# Varying an antibody Fv against a Lacibacter lipoprotein

The target was a lipoprotein from Lacibacter: MKHLFLALIALAFVFTSCTKEANCIEGTIQWGGEPAADGLGWYLESEEFTKPVKLKNLSSTYQVDDLAVSACLLKTDEKYQCFCAEPLDVYSIKSIHKR

The starting Fv, with each chain numbered sequentially, was: VH: QVQLQESGPGLVKPSQTLSLTCTVSGYPNIKHNNVNWIRQHPGKGLEWIGYIFASDYTEYNPSLKSRVTISRDTSKNQFSLKLSSVTAADTAVYYCARRERGLAYWGQGTLVTVSS VL: DVVMTQSPLSLPVTLGQPASISCRSSQSLQYSNGKNFLEWFQQRPGQSPRLLIYGASNRASGVPDRFSGSGSGTDFTLKISRVEAEDVGVYYCYQFLYSPYTFGQGTKLEIK

Co-folded model of the target and the binder:
């Protein structure tokens, strides 16, 4: 079935395209308070996002409040419950450096 | 000690915009605070209005979302509630409340009466 | 909307006796990480709500140990082991897992 095969390829292409567009951004590292006390912990603030960007493993070198950074990110399947109606997506860091 | 205090006009006319401020003291940086606005109608229970969180991320009660805006001014350590097109049904005591190990910090509340 | 149903709505109690308040939610309040998004509040006459219990079972700072919370999922209980005169007020359960966040109707505790 040529039409079904083409539809599956188009659907796969659409999903692949969506994940690539959030790769590299400029932003600011923020400390959102202690997670054990309902704080957000370390997060990235950026104009490219309307929500806090939760990071999977931020090295201690970058754990500085208000630190300006450039970061390339990959969205994971992990969620972070921020005490918000929709839990935040968690991103892994492909690369990061201070600006 | 963290303290919250609501302020604003106690009387608002129908069709006007109710505007309240929540001032936070005893905490140096409010930009990541999870602050909720909650109201209590006379002789009734509590109703959640919405919250504001890090990166100005907001969520509103769907019953109010077309009329409500919650915002933050970090330079003044303040949160604001605006509720447009008010009616007598919006008469209530309005609270701001901050989450830290539960919704643990509440202002004293401010009564807003909507009357002609 | 998640409906929070408290029982009883009126609770007359003799001083020094135990009291128990039930709260049932129309949906599970337990998130995939095991945490329950359920809190209990006390509102004394003329005062703001005061947090008693967070996470269904954790006492908030400054809350006497005669207060305890239990339960998970859809069924939760607040217990006062020995009621004191200062415990008079209205008690609310509160869910904050699903928008809109909702309170129970309240349970009025009175000394008989």
């Amino acid at each position: 079935m040529k039409h079904l095969f083409l539809a599956l390829i188009a659907l796969a292409f659409v999903f692949t395209s969506c994940t690539k567009e959030a790769n590299c951004i400029e932003g600011t590292i923020q400390w959102g308070g202690e997670p054990a006390a309902d704080g957000l912990g370390w997060y990235l603030e950026s104009e490219e996002f309307t929500k806090p960007v939760k990071l999977k493993n931020l090295s201690s070198t970058y754990q500085v409040d208000d630190l300006a950074v450039s970061a390339c990110l990959l969205k994971t399947d992990e969620k972070y419950q921020c005490f918000c109606a929709e839990p935040l997506d968690v991103y892994s860091i492909k690369s990061i450096h201070k600006r | 000690q963290v303290q919250l205090q609501e302020s604003g006009p106690g009387l608002v006319k129908p069709s006007q915009t109710l505007s309240l401020t929540c001032t936070v003291s005893g905490y140096p940086n409010i930009k990541h605070n999870n602050v909720n606005w909650i109201r209590q109608h006379p002789g009734k229970g509590l109703e959640w209005i919405g919250y504001i969180f890090a990166s100005d991320y907001t969520e509103y009660n769907p019953s109010l979302k077309s009329r409500v805006t919650i915002s933050r001014d970090t330079s003044k350590n303040q949160f604001s509630l605006k509720l447009s097109s008010v009616t007598a049904a919006d008469t209530a005591v309005y609270y701001c409340a901050r989450r830290e190990r539960g919704l643990a910090y509440w202002g004293q509340g401010t009564l807003v009466t909507v009357s002609s | 909307d998640v409906v929070m149903t408290q029982s009883p709505l009126s609770l007359p109690v003799t001083l020094g006796q135990p009291a128990s308040i039930s709260c049932r939610s129309s949906q599970s309040l337990q998130y995939s990480n095991g945490k329950n998004f359920l809190e209990w509040f006390q509102q004394r006459p003329g005062q703001s709500p005061r947090l008693l219990i967070y996470g269904a079972s954790n006492r908030a700072s400054g809350v006497p140990d005669r207060f305890s919370g239990s339960g998970s999922g859809t069924d939760f209980t607040l217990k006062i082991s020995r009621v004191e005169a200062e415990d008079v007020g209205v008690y609310y359960c509160y869910q904050f897992l699903y928008s809109p966040y909702t309170f129970g109707q309240g349970t009025k505790l009175e000394i008989k």

All structures and outcomes here were predicted by a model, and none was measured.

## The CDR3 loops at target A37, D38 and F83

The first variant paired heavy-chain E100→Q with light-chain Y101→R. E100 only grazed target A37 and D38, while Y101 hydrogen-bonded to the backbone of target F83 and A85. This sequence was predicted to bind much more loosely than the start. Q100 stayed peripheral, and R101 reached F83 but not A85. A flexible, charged arginine may have suited this stretch of backbone less than a rigid tyrosine, though the replacements were not tested separately.

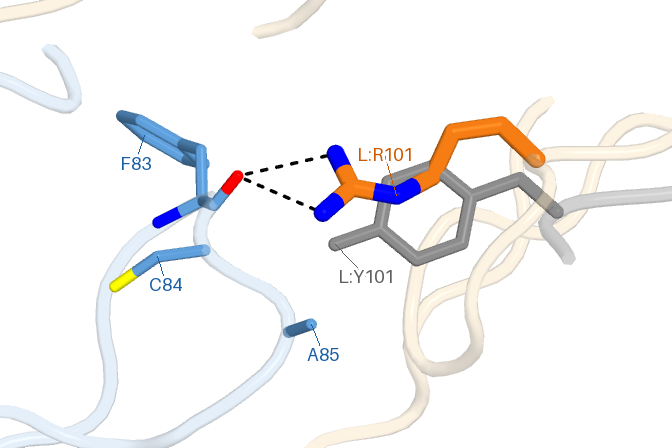
Light-chain Y101→R beside target F83, C84 and A85, with the old side chain gray, the new one orange and the target blue. Here and below, any dashes link polar atoms that lie close in one sampled model; the description keeps to bonds found in a majority of the models.

Next came heavy-chain R101→Y and light-chain F96→N. R101 rested on target A37 and used its backbone to hydrogen-bond with A37 and D38, while F96 lay against target F83. Applied to the starting Fv, the pair favored predicted binding, and this became the working design.

Heavy-chain Y101 kept the backbone bonds and also covered target A36, plausibly because a flat ring sits well over small alanines. Light-chain N96 still touched F83. Nearby, heavy-chain N34 gained a bond to the F83 backbone and light-chain L97 met target Q81, although light-chain E39 came close to the similarly charged target D38. Either replacement could have supplied the gain.

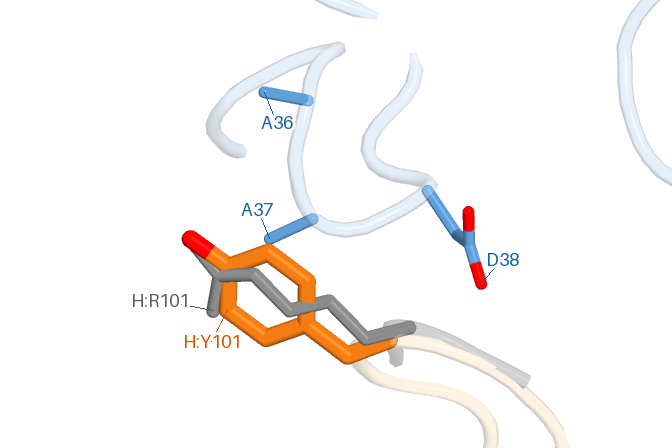
Heavy-chain R101→Y with target A36, A37 and D38.

## CDR-H1 and CDR-H2 around target W31 and P52

Heavy-chain H32→Q was tried with heavy-chain E59→I. H32 nestled among target Q30, W31, G32 and Y43, hydrogen-bonding to Y43 and the W31 backbone, and E59 leaned on target A85. The takeaway was that predicted binding deteriorated sharply. The model could not place the variant reliably, so there were no new contacts to read. Glutamine can form hydrogen bonds, but perhaps could not reproduce the fit of the histidine ring.

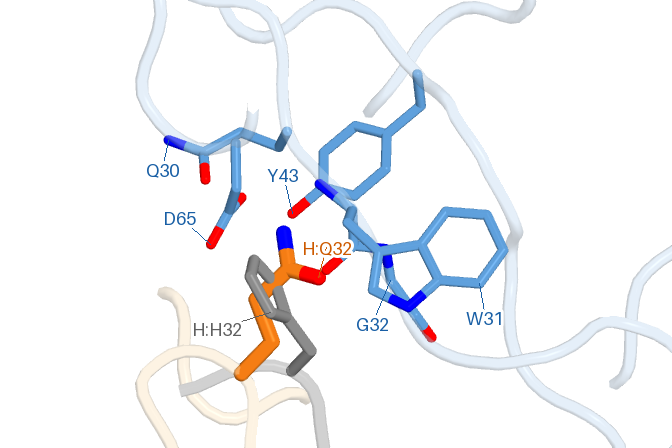
Heavy-chain H32→Q, overlaid on the earlier design's pose, with target Q30, W31, G32 and Y43.

Another variant combined heavy-chain Y57→S and G102→Q. Y57 lay across target K51 and P52, and the backbone of G102 hydrogen-bonded to target D38. The sequence was expected to bind far more loosely than the working design, and its docking was uncertain. Serine probably gave up useful packing, while glutamine may have crowded a spot suited to glycine.

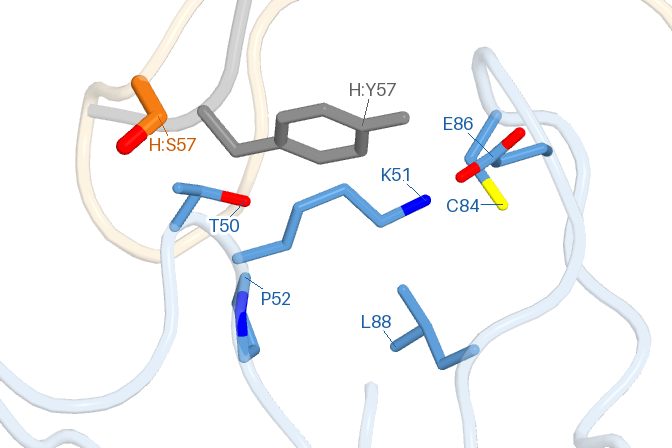
Heavy-chain Y57→S near target K51, P52 and L88.

## CDR-H3 and CDR-L3 along the target's loops

Heavy-chain G102→K was joined by light-chain N96→Y, changing the glycine bonded to target D38 and the asparagine touching target F83. Together they strongly disfavored modelled binding, leaving no trustworthy complex. A lysine near an aspartate looks attractive on paper, but the existing contact ran through the backbone, and there may have been no room for a side chain. The larger residue at light-chain 96 could also have interfered.

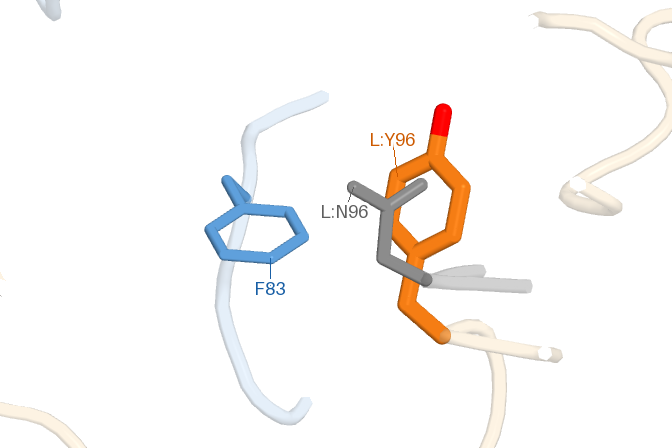
Light-chain N96→Y next to target F83.

Heavy-chain Y101→A and light-chain L97→Y replaced the ring over target A36 and A37 and the leucine against target Q81. Here predicted binding deteriorated greatly. A101 preserved the backbone bonds but lost the packing, and Y97 only brushed target Q81 and A85. Heavy-chain H32 also let go of target Y43, and heavy-chain F53 of target C82. The backbone bonds at heavy-chain 101 were apparently not enough to offset these losses.

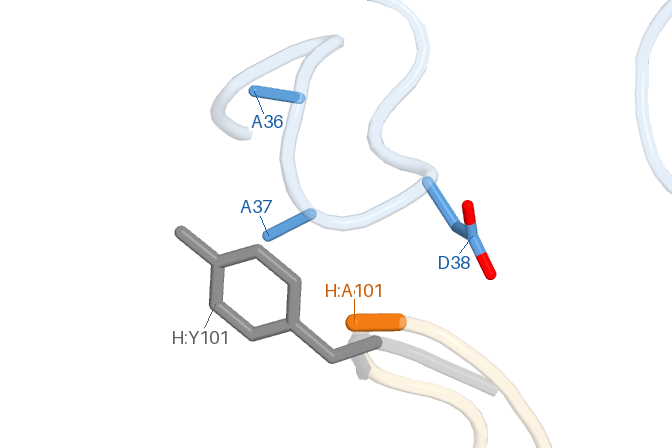
Heavy-chain Y101→A with target A36, A37 and D38.

## CDR-H1, CDR-H2 and the neighboring light chain

Heavy-chain H32→N was combined with heavy-chain F53→I. H32 occupied the site around target W31 and Y43, and F53 touched target C82. The resulting sequence was predicted to bind much more loosely, with no dependable arrangement on the target. As with glutamine, an amide may have been a poor substitute for histidine, although the isoleucine's share was unknown.

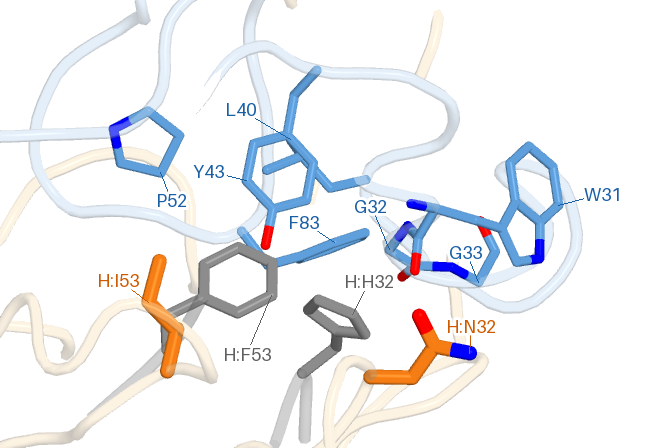
Heavy-chain H32→N and F53→I, overlaid on the earlier design's pose, with target W31, G32, L40 and Y43.

Heavy-chain Y51→R and E59→G followed. Y51 sat against target C84 and hydrogen-bonded to the backbone of target A85, which E59 also touched. In the working design, the pair heavily disfavored computed binding, and no convincing pose emerged. Changing both residues probably stripped support from the same short target segment.

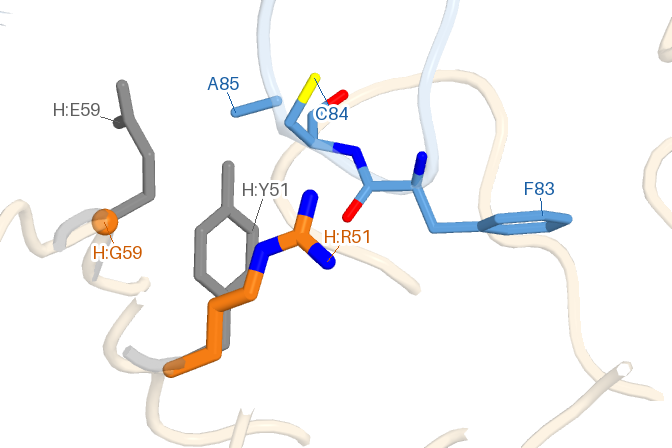
Heavy-chain Y51→R and E59→G, overlaid on the earlier design's pose, with target F83, C84 and A85.

The next variant carried heavy-chain Y57→N and light-chain Y31→R. The former tyrosine covered target K51 and P52, and the latter met target Q81. The upshot was a steep decline in predicted binding, with the Fv's position unresolved. Both variants with a small polar residue at heavy-chain 57 had fared poorly, consistent with a need for a broad ring against proline and the lysine's hydrocarbon stem, though each carried a second replacement.

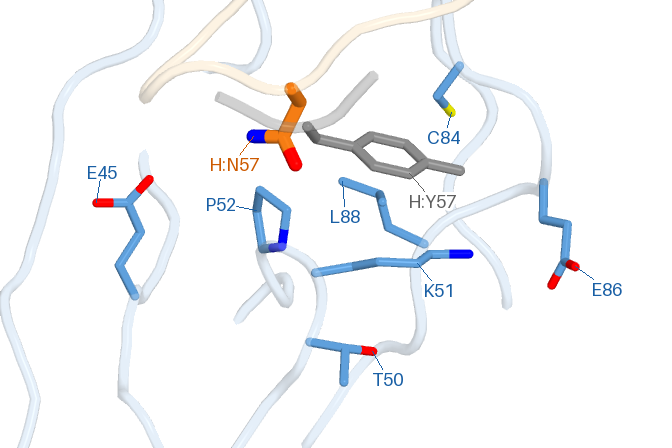
Heavy-chain Y57→N near target K51, P52 and L88.

Heavy-chain K31→Y came with light-chain L97→S. K31 formed a hydrogen bond with target Q30 and a salt bridge with target D66, while L97 contacted target Q81. This sequence was expected to bind far more loosely, and the model found no reliable fit. Tyrosine cannot supply a salt bridge and serine offers little packing surface, so either loss might have mattered.

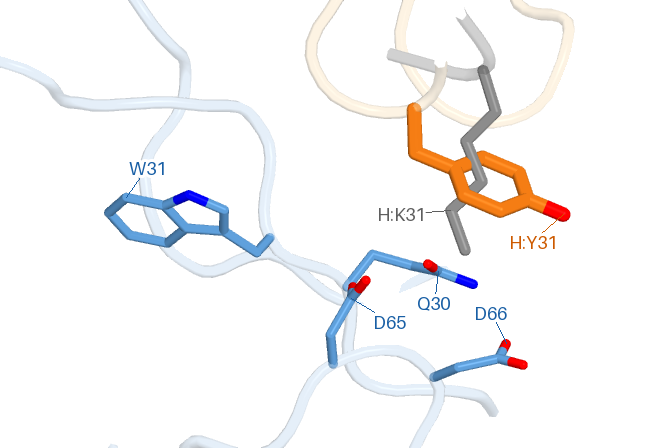
Heavy-chain K31→Y with target Q30, D65 and D66.

## The heavy-chain loops and CDR-L1 around target D38, Y43 and F83

Heavy-chain Y101→S was paired with light-chain F37→Y. Y101 covered target A36 and A37, and F37 lay against target Q81 and F83. Applied to the working design, they disfavored predicted binding, though less severely than the preceding variants.

Like alanine, S101 retained the backbone bonds without the packing, while Y37 kept the phenylalanine's contacts. Heavy-chain H32 traded packing on target G32 and Y43 for a bond to target D65, and heavy-chain Y51 gained a bond to the F83 backbone as heavy-chain N34 lost its own. The missing ring at 101 seemed the likelier cause.

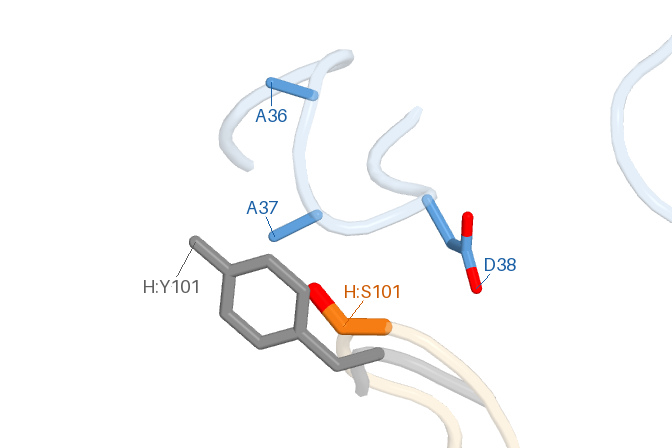
Heavy-chain Y101→S with target A36, A37 and D38.

Heavy-chain F53→V and Y101→F altered the residue on target C82 and the ring over target A36 and A37. The takeaway was a large deterioration in modelled binding, without a credible complex. The earlier contacts did not clearly explain this, since phenylalanine keeps the ring. Valine may have been too short, or the tyrosine hydroxyl may have had an unseen role.

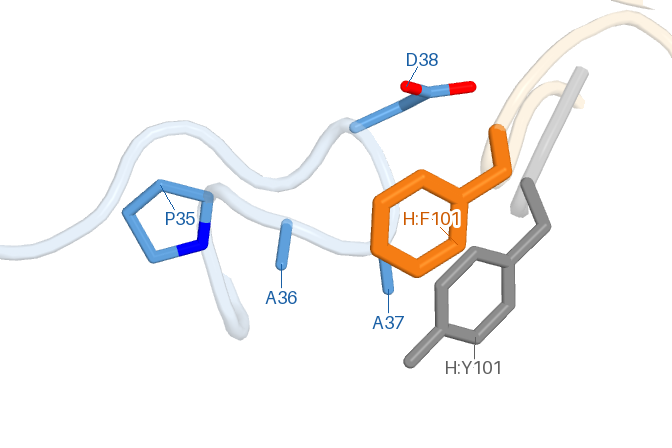
Heavy-chain Y101→F, overlaid on the earlier design's pose, with target A36, A37 and D38.

Heavy-chain F53→I returned, now with heavy-chain S55→G. F53 touched target C82, while S55 hydrogen-bonded to target E45 and rested against E45 and P52. This sequence was predicted to bind more tightly and became the working design.

I53 kept the C82 contact, and the backbone of G55 bonded to target Y43. Heavy-chain A54 reached target L40, and light-chain Y101 bonded to the target F83 backbone. Against that, heavy-chain H32 lost target Q30 and Y43, and heavy-chain E59 approached the likewise acidic target E86. Glycine may have let CDR-H2 settle differently. Isoleucine was evidently tolerated here, so its earlier setback probably reflected H32→N or the absence of G55.

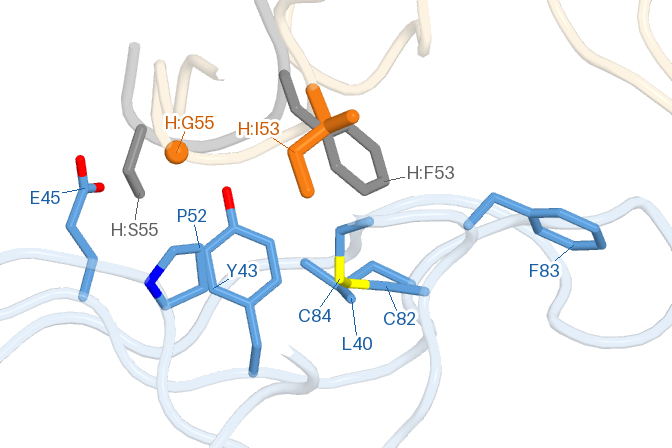
Heavy-chain F53→I and S55→G with target L40, Y43, E45, P52 and C82.

Heavy-chain R99→M and G102→E were then tested. R99 packed against target D38 and F83 and formed a salt bridge with D38, the residue also bonded by G102. The pair strongly disfavored predicted binding, and the pose became uncertain. Removing a positive charge while adding a negative one beside an aspartate was a likely cause. Crowding was also possible, as glutamine, lysine and glutamate at 102 had all accompanied large losses.

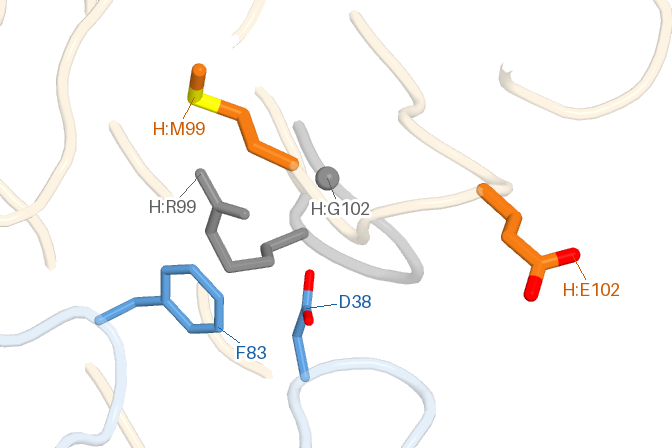
Heavy-chain R99→M and G102→E, overlaid on the earlier design's pose, with target D38 and F83.

Heavy-chain A54→P was tried with light-chain F37→Y. A54 touched target L40 and Y43, and F37 touched target Q81 and F83. Here predicted binding improved, and both replacements were kept. P54 added target G32 to the alanine's contacts, while Y37 again matched those of phenylalanine. Proline may have filled the space and stiffened the loop, but its contribution was not isolated.

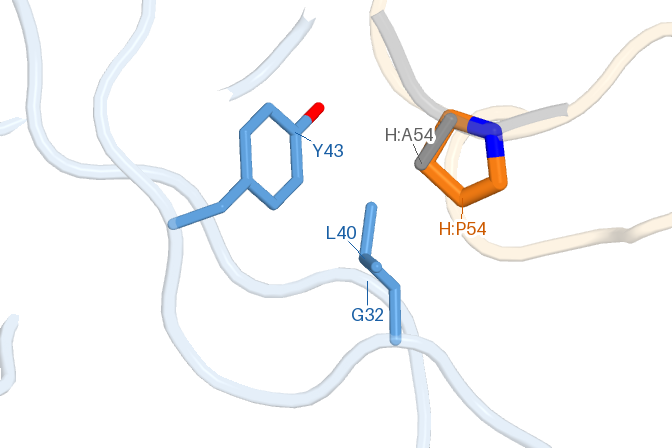
Heavy-chain A54→P with target G32, L40 and Y43.

## The interface as a whole

The best design carried heavy-chain F53→I, A54→P, S55→G and R101→Y, plus light-chain F37→Y and F96→N. It was predicted to bind far better than the start, with a confidently modelled interface.

Its sequence was: VH: QVQLQESGPGLVKPSQTLSLTCTVSGYPNIKHNNVNWIRQHPGKGLEWIGYIIPGDYTEYNPSLKSRVTISRDTSKNQFSLKLSSVTAADTAVYYCARREYGLAYWGQGTLVTVSS VL: DVVMTQSPLSLPVTLGQPASISCRSSQSLQYSNGKNYLEWFQQRPGQSPRLLIYGASNRASGVPDRFSGSGSGTDFTLKISRVEAEDVGVYYCYQNLYSPYTFGQGTKLEIK

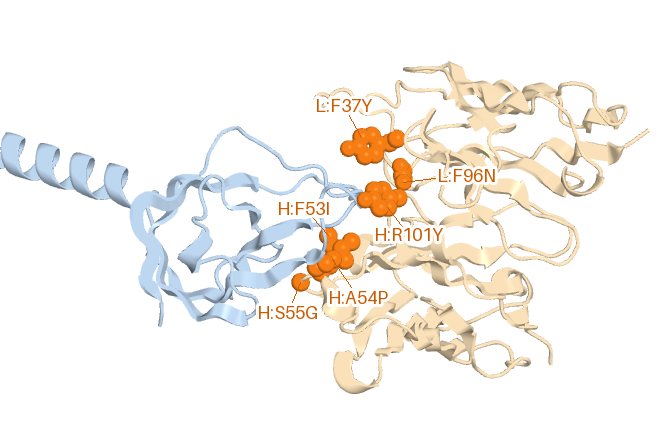
The final complex, with the target pale blue, the binder pale orange and side chains that differ from the start as orange spheres.

Although replacements always came in pairs, the predictions favored a recognizable pattern. On the heavy chain, positive K31 faced target D65 and D66, and positive R99 faced D38. Rings covered the rest: H32 on target W31, Y51 on C84 and A85, Y57 on K51, P52 and L88, and Y101 on A36 and A37. Compact P54 and G55 suited the surface around target Y43, and G102 offered its backbone to D38.

On the light chain, the predictions favored tyrosines: Y31 at target Q81 and P87, Y37 at Q81 and F83, and Y101 bonding to the backbone from F83 to A85. They argued against removing those heavy-chain positive charges, exchanging the histidine or tyrosines for small or flexible residues, and placing a long side chain at heavy-chain 102.